# Substitutions in a minibinder against a bacterial CheW-like domain

Target sequence: MQEETKVTVIRISKRLFAVEIKFIREVLPLPKVTRLPNVEPQFYGVFNLRGRIIPLVDIAPVLGLGKQKVEDDFFVVICEVNGKISGLLTEKVLDMRILESELLRIPENDIEENMLPFISSVYKKGKSEPIFVLDMTAVFESSELNKYRFE

Starting binder, 75 residues: MSEFEKLLEKYIEIFKKSSDKEMEKLLKEFKKELKKIAEKLLKEGKGTKEELEKEVENFEAKGLNINIRILIERR

Structure prediction before any mutation:
């Protein structure tokens, strides 16, 4: 029986990434944000979602891609992993996809070294742009995102 | 009720009845219909291109959220 991976595809720094739907709570247009000054580049700010304070993070620096130039038309993908909740900043939320497991490959020579710890697999179908499946546990447990715990 | 909202209401019921695999295809069809509505409204002078593109993006996100919620509930 072939396993199928259900994901939402997002764009970060002109690359396609996939977040498994089991980790996603909600997708929102970028809300009004309380910016956090004088913090590491991955920390953008916080916002109030129905009474809950949600940290907004830019994972591009965590992936070694340099921080994103956040614009008003960005989106936030609210994710929860092992009780930790954060919104991931993305320039675009493209699609919901079901990724065929036979087209998922181990990330090797075709991926930047700094991204490698945070990518569980690479999806490529024919000549299409590759989609990098995020290891959401590794991302959320990274030292970079846990430096200023937001509980 | 806007034409965008009417389309979303129609598709909510369709998404609820669809299989997980059908949902992917139906979301793509929903997006195409949103763009057709935007093109129609632009030709009728009922918004700027920028305003209508933003409405399409907003409703695309709403459709995606509905599918995400359905998939989580089915687990």

The target site combines exposed strands, including Glu26, Val27 and the stretch from Lys92 to Ile98, with a helical patch at Ile21 and Lys22. The binder meets it mainly through its second and third helices. All structures and outcomes here are a computer model's predictions, not measurements. Each design is made from, and compared with, the best one so far, called the parent.

## K21Y

What happens when tyrosine replaces Lys21 in the binder's second helix?

Prediction: The design ranks worse and is set aside. Lys21 only grazes target Ile98, and with tyrosine the complex cannot be modelled reliably. The position may favor a flexible, positive side chain over a ring.

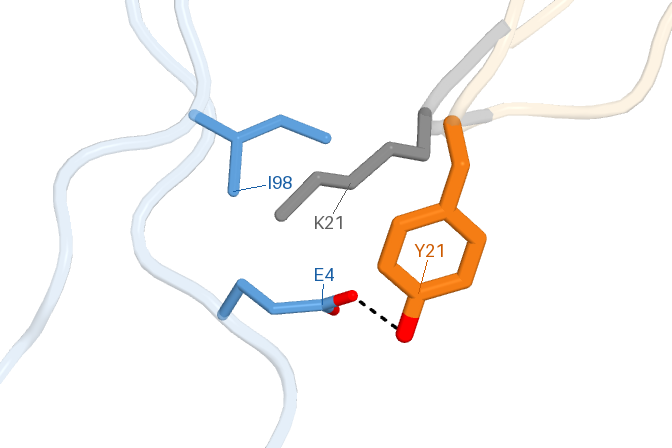
K21Y beside target Glu4 and Ile98, with the old side chain gray, the new one orange and target residues blue. These views use one predicted model apiece and draw its polar contacts as dashes; the text follows the consensus of the predictions, so the two can differ.

## K28R

Does arginine differ from lysine at binder position 28?

Prediction: The substitution is neutral, so the parent stays. Both side chains are positive, and each just brushes target Asp95 from the second helix.

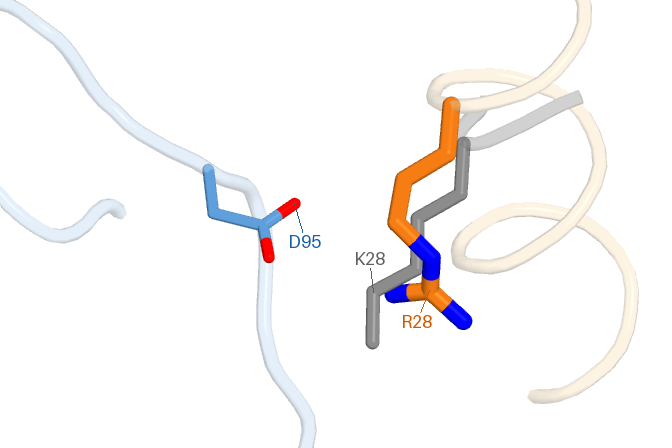
K28R with target Asp95.

## R75W

How does tryptophan fare at the binder's C-terminus?

Prediction: It is expected to destabilize the complex and is dropped. Arg75 rests against target Lys22, whereas the tryptophan design has no dependable binding geometry. A large aromatic group may suit this exposed end poorly.

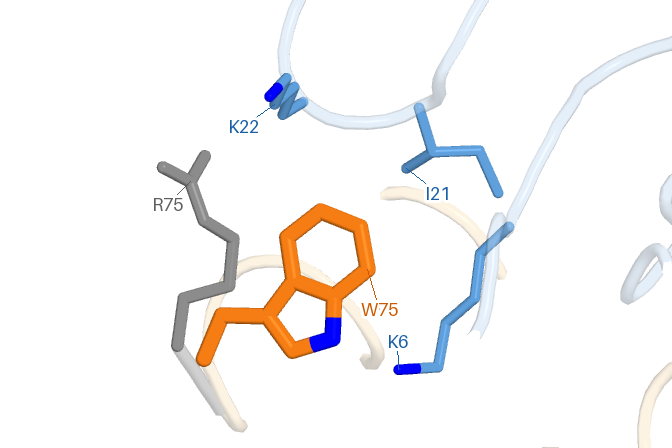
R75W near target Lys6, Ile21 and Lys22.

## M23I

What does a branched side chain do at position 23, in the binder's second helix?

Prediction: The ranking hardly moves, and the parent is retained. Met23 lies against target Met96, which the shorter isoleucine scarcely reaches. Binder Leu27 and Asn67 now contact Met96 and may compensate, while binder Glu24 comes near the similarly charged target Asp95.

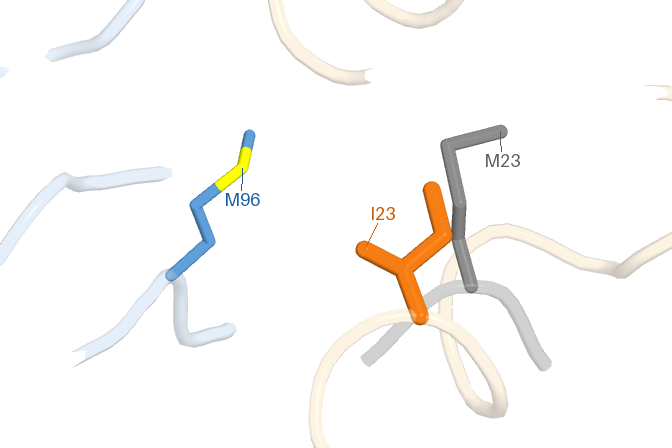
M23I with target Met96.

## E60F

What follows from exchanging Glu60, in the binder's third helix, for phenylalanine?

Prediction: The design is predicted to bind better and becomes the parent. Glutamate has no lasting target contact, but the ring settles against target Leu94 and Asp95, plausibly covering nonpolar surface while removing a negative charge near the aspartate.

Nearby, binder Leu27 meets target Met96 and binder Glu57 forms a salt bridge with target Lys92. Binder Lys31 loses its hydrogen bond to the backbone of target Leu94 and sits near the positive Lys92.

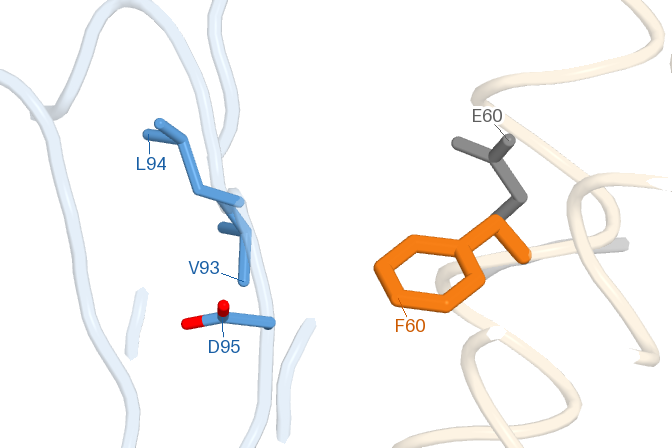
E60F beside target Val93, Leu94 and Asp95.

## L64Y

How does tyrosine compare with Leu64 in the binder's third helix?

Prediction: It is deleterious, and leucine stays. Leu64 packs against target Val93 and Met96. Tyrosine extends that packing to target Thr8, Val27 and Asp95, and hydrogen-bonds to Thr8 and the backbone of Asp95 and Met96. However, binder Phe60 loses target Leu94, and the Glu57 salt bridge disappears. The larger ring may gain its contacts by displacing its neighbors.

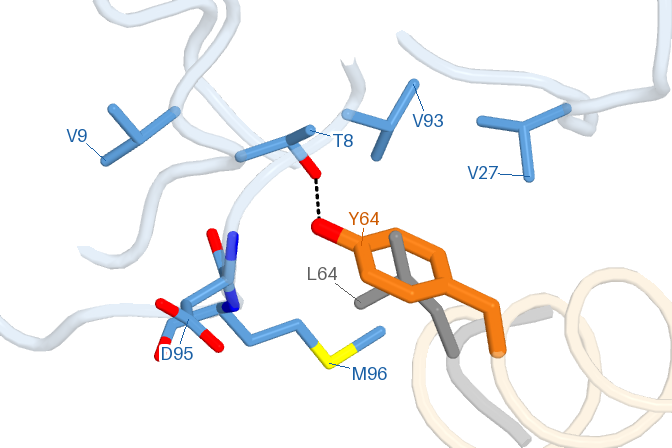
L64Y among target Thr8, Val27, Val93, Asp95 and Met96.

## L64G

What if binder position 64 has no side chain?

Prediction: The design ranks far worse and is discarded. No reliable complex emerges. Glycine cannot cover target Val93 and Met96 as leucine does, and it tends to weaken helices. Together with the tyrosine result, this suggests a space suited to a medium-sized hydrophobic group.

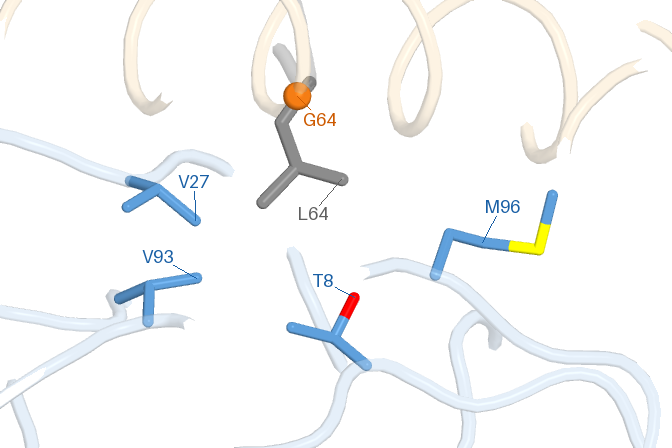
L64G with target Thr8, Val27, Val93 and Met96.

## R75E

What does reversing the charge of the binder's last residue do?

Prediction: The substitution is predicted to stabilize the complex and is carried forward. Arg75 only skims target Lys22 in this parent, and glutamate finds no consistent partner. Elsewhere, the binder's Glu57 salt bridge and some packing by Asn67 and Leu71 are lost, and its Lys28 approaches the positive target Arg97.

These contacts do not explain the gain. A negative charge may suit the nearby target lysines better than either arginine or uncharged tryptophan.

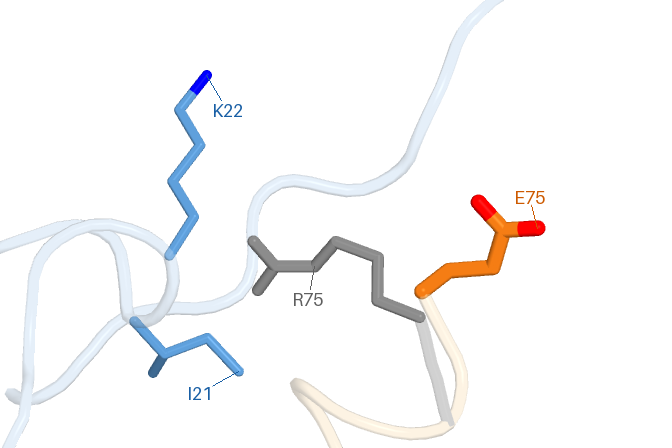
R75E near target Ile21 and Lys22.

## K54R+L64Y+N65M+I72A

How do these substitutions along the binder's third helix act together?

Prediction: They are strongly deleterious, and none is kept. In the parent, Lys54 grazes target Asp72, Leu64 covers target Met96 and Ile72 touches target Ile21. Asn65 lies against target Glu26 and Val27, hydrogen-bonding to the latter's backbone. The new design cannot be placed with confidence. L64Y already ranks worse alone, and methionine lacks asparagine's amide, but the blame cannot be apportioned.

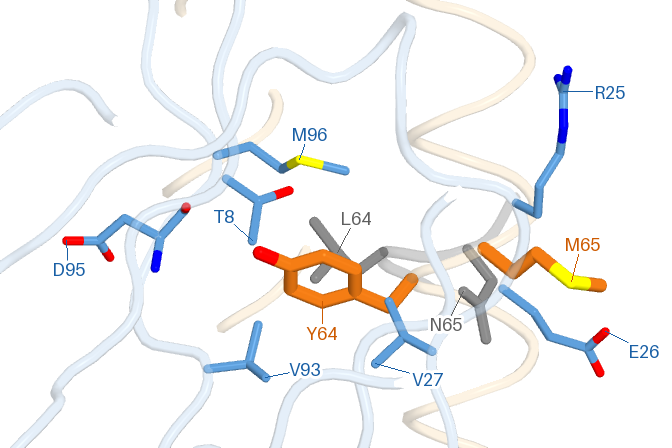
L64Y and N65M with target Thr8, Glu26, Val27, Val93 and Met96.

## F60L

How does leucine compare with phenylalanine at binder position 60?

Prediction: The design is predicted to bind much worse, so Phe60 remains. Leucine holds neither of the ring's contacts with target Leu94 and Asp95, although binder Met23 gains packing against target Met96. Since glutamate also makes no lasting contact here, the ring's reach and broad face probably matter beyond hydrophobicity alone.

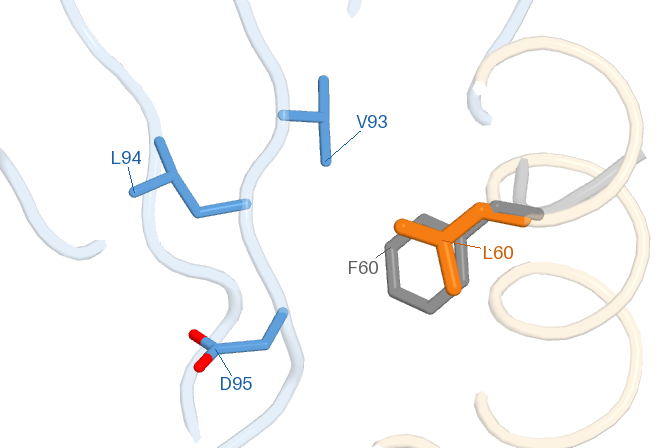
F60L beside target Val93, Leu94 and Asp95.

## I72K

What does lysine do in place of Ile72, late in the binder's third helix?

Prediction: It is beneficial, giving a new parent. Isoleucine packs against target Ile21, whereas lysine lies along target Lys22 and hydrogen-bonds to the backbone of target Ile24. Its long chain seems to preserve nonpolar contact while delivering a donor that isoleucine lacks.

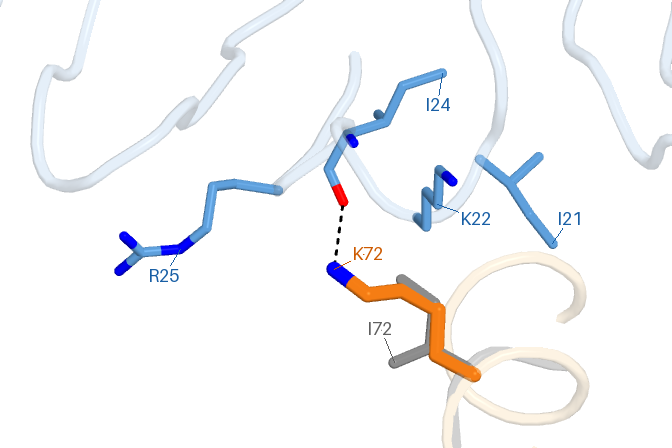
I72K with target Ile21, Lys22 and Ile24.

## N65R

What happens when binder Asn65, facing target Glu26, becomes arginine?

Prediction: A large destabilization is expected, and the parent stands. Arginine forms a salt bridge with Glu26 but gives up asparagine's packing and backbone hydrogen bond at target Val27. Binder Phe60 and Leu71 also lose contact with target Asp95 and Ile21, respectively, though binder Leu64 and Lys72 gain contacts. The short amide probably positions the helix in a way an exposed charge pair cannot.

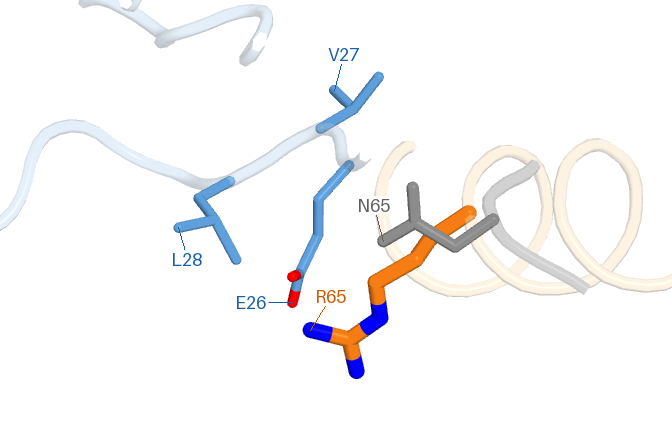
N65R beside target Glu26 and Val27.

## I14M+K21R+K31R+K54R

What comes of combining a methionine in the binder's first helix with arginines in the second and third?

Prediction: The combination ranks better and takes over as parent. Arg21 goes beyond lysine's glancing contact with target Ile98, packing against it, hydrogen-bonding to its backbone and forming a salt bridge with target Glu4. Arg31 remains near the positive target Lys92 but adds hydrogen bonds to the backbone of target Val93 and Leu94.

Position 14 stays clear of the target, and position 54 remains at the fringe, near target Asp72 and Asp73. Binder Lys72 gains target Ile21, while Phe60 loses target Asp95. The multiple donors of Arg21 and Arg31 offer a plausible explanation, but no single substitution can be credited.

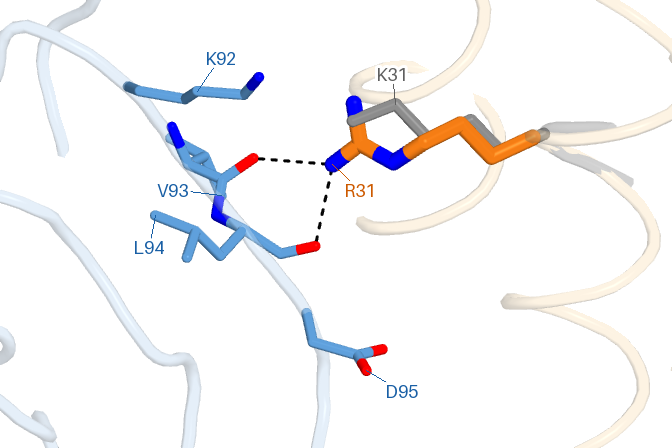
K31R with target Lys92, Val93, Leu94 and Asp95.

## R31Y

How does tyrosine fare at binder position 31?

Prediction: The design is expected to bind worse and is not adopted. Tyrosine merely brushes target Lys92 and loses arginine's backbone hydrogen bonds to target Val93 and Leu94. Binder Glu57 regains its salt bridge with Lys92, but binder Asn58 leaves target Pro29. The backbone bonds appear to be worth more than relief from charge repulsion.

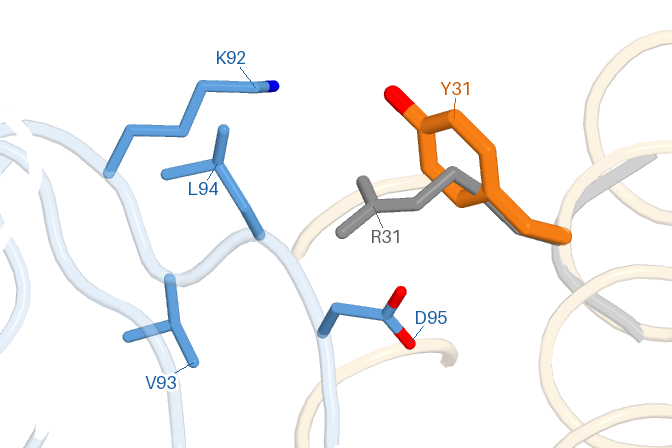
R31Y beside target Lys92, Val93 and Leu94.

## R31L

And what about leucine at the same position?

Prediction: This also ranks worse, leaving Arg31 in place. Leucine has no side-chain donor and keeps no stable target contact. Binder Phe60 recovers target Asp95, but Asn58 again loses target Pro29. Both replacements suggest that this position needs a long donor able to reach the target backbone.

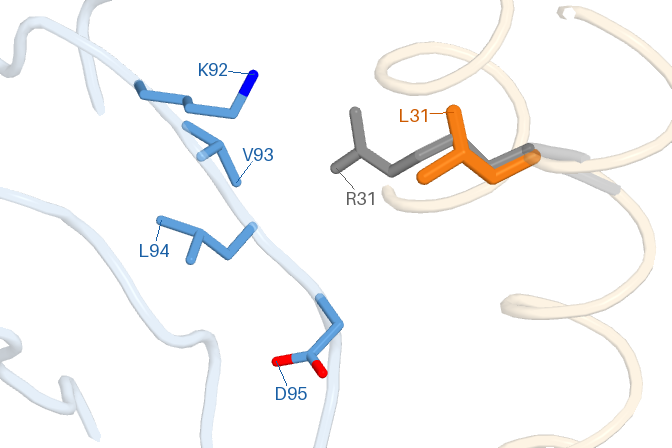
R31L beside target Lys92, Val93 and Leu94.

## R54T+N65H+I68L+K72Y

What is the joint effect of these substitutions in the binder's third helix?

Prediction: They are predicted to destabilize the complex greatly and are not kept. His65 touches target Glu26 but loses asparagine's packing and hydrogen bond at target Val27. Leu68 retains target Ile21 but loses isoleucine's contact with target Ile24. Thr54, like arginine, is peripheral.

Tyr72 keeps lysine's bond to the backbone of target Ile24, adds one to that of Ile21, and shifts its packing from Ile21 to target Lys22 and Ile24. The loss at Val27 echoes N65R, although the individual effects cannot be separated.

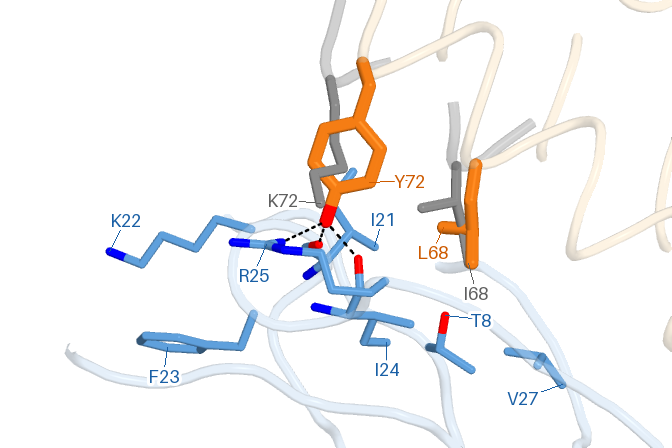
K72Y and I68L with target Ile21, Lys22, Ile24 and Val27.

## The final design and its interface

The best design overall carries I14M+K21R+K31R+K54R+E60F+I72K+R75E. It ranks far better than the starting binder, and its interface is modelled with confidence.

Final sequence: MSEFEKLLEKYIEMFKKSSDREMEKLLKEFRKELKKIAEKLLKEGKGTKEELEREVENFFAKGLNINIRILKERE

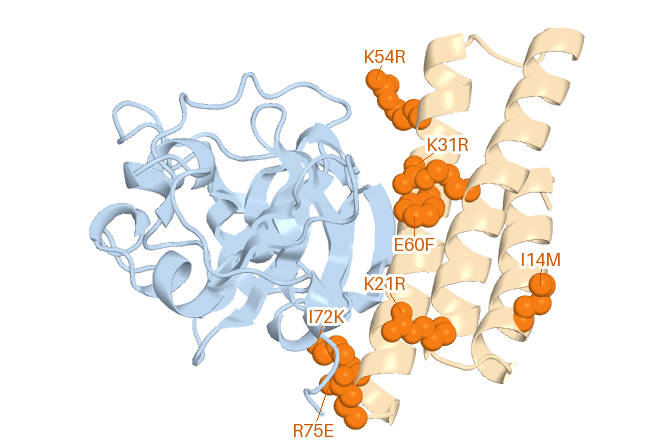
The whole final complex, with the target pale blue, the binder pale orange and side chains that differ from the start as orange spheres.

What does this target want from a binder?

The predictions favor closely fitted hydrophobic packing: an aromatic ring at binder position 60 against target Leu94, and a medium-sized aliphatic side chain at 64 against target Met96. Binder Leu27, Ile68 and Leu71 extend this surface over target Met96, Ile21 and Ile24.

They also favor hydrogen bonds to exposed target backbone. These come from a short amide at binder position 65 to Val27, and long donors at 31 to Val93 and Leu94 and at 72 to Ile24. Binder Arg21 bonds to Ile98, though its separate benefit is untested.

Complementary charges line the rim. In the final model, binder Arg21 pairs with target Glu4, binder Glu24 with target Arg97, and binder Asp20 and Glu75 with target Lys6.

The predictions argue against shrinking Phe60, enlarging or removing the Leu64 side chain, and placing the tested aromatics at binder positions 21, 31 or 75. They also disfavor trading the backbone bonds of Arg31 or Asn65 for a salt bridge.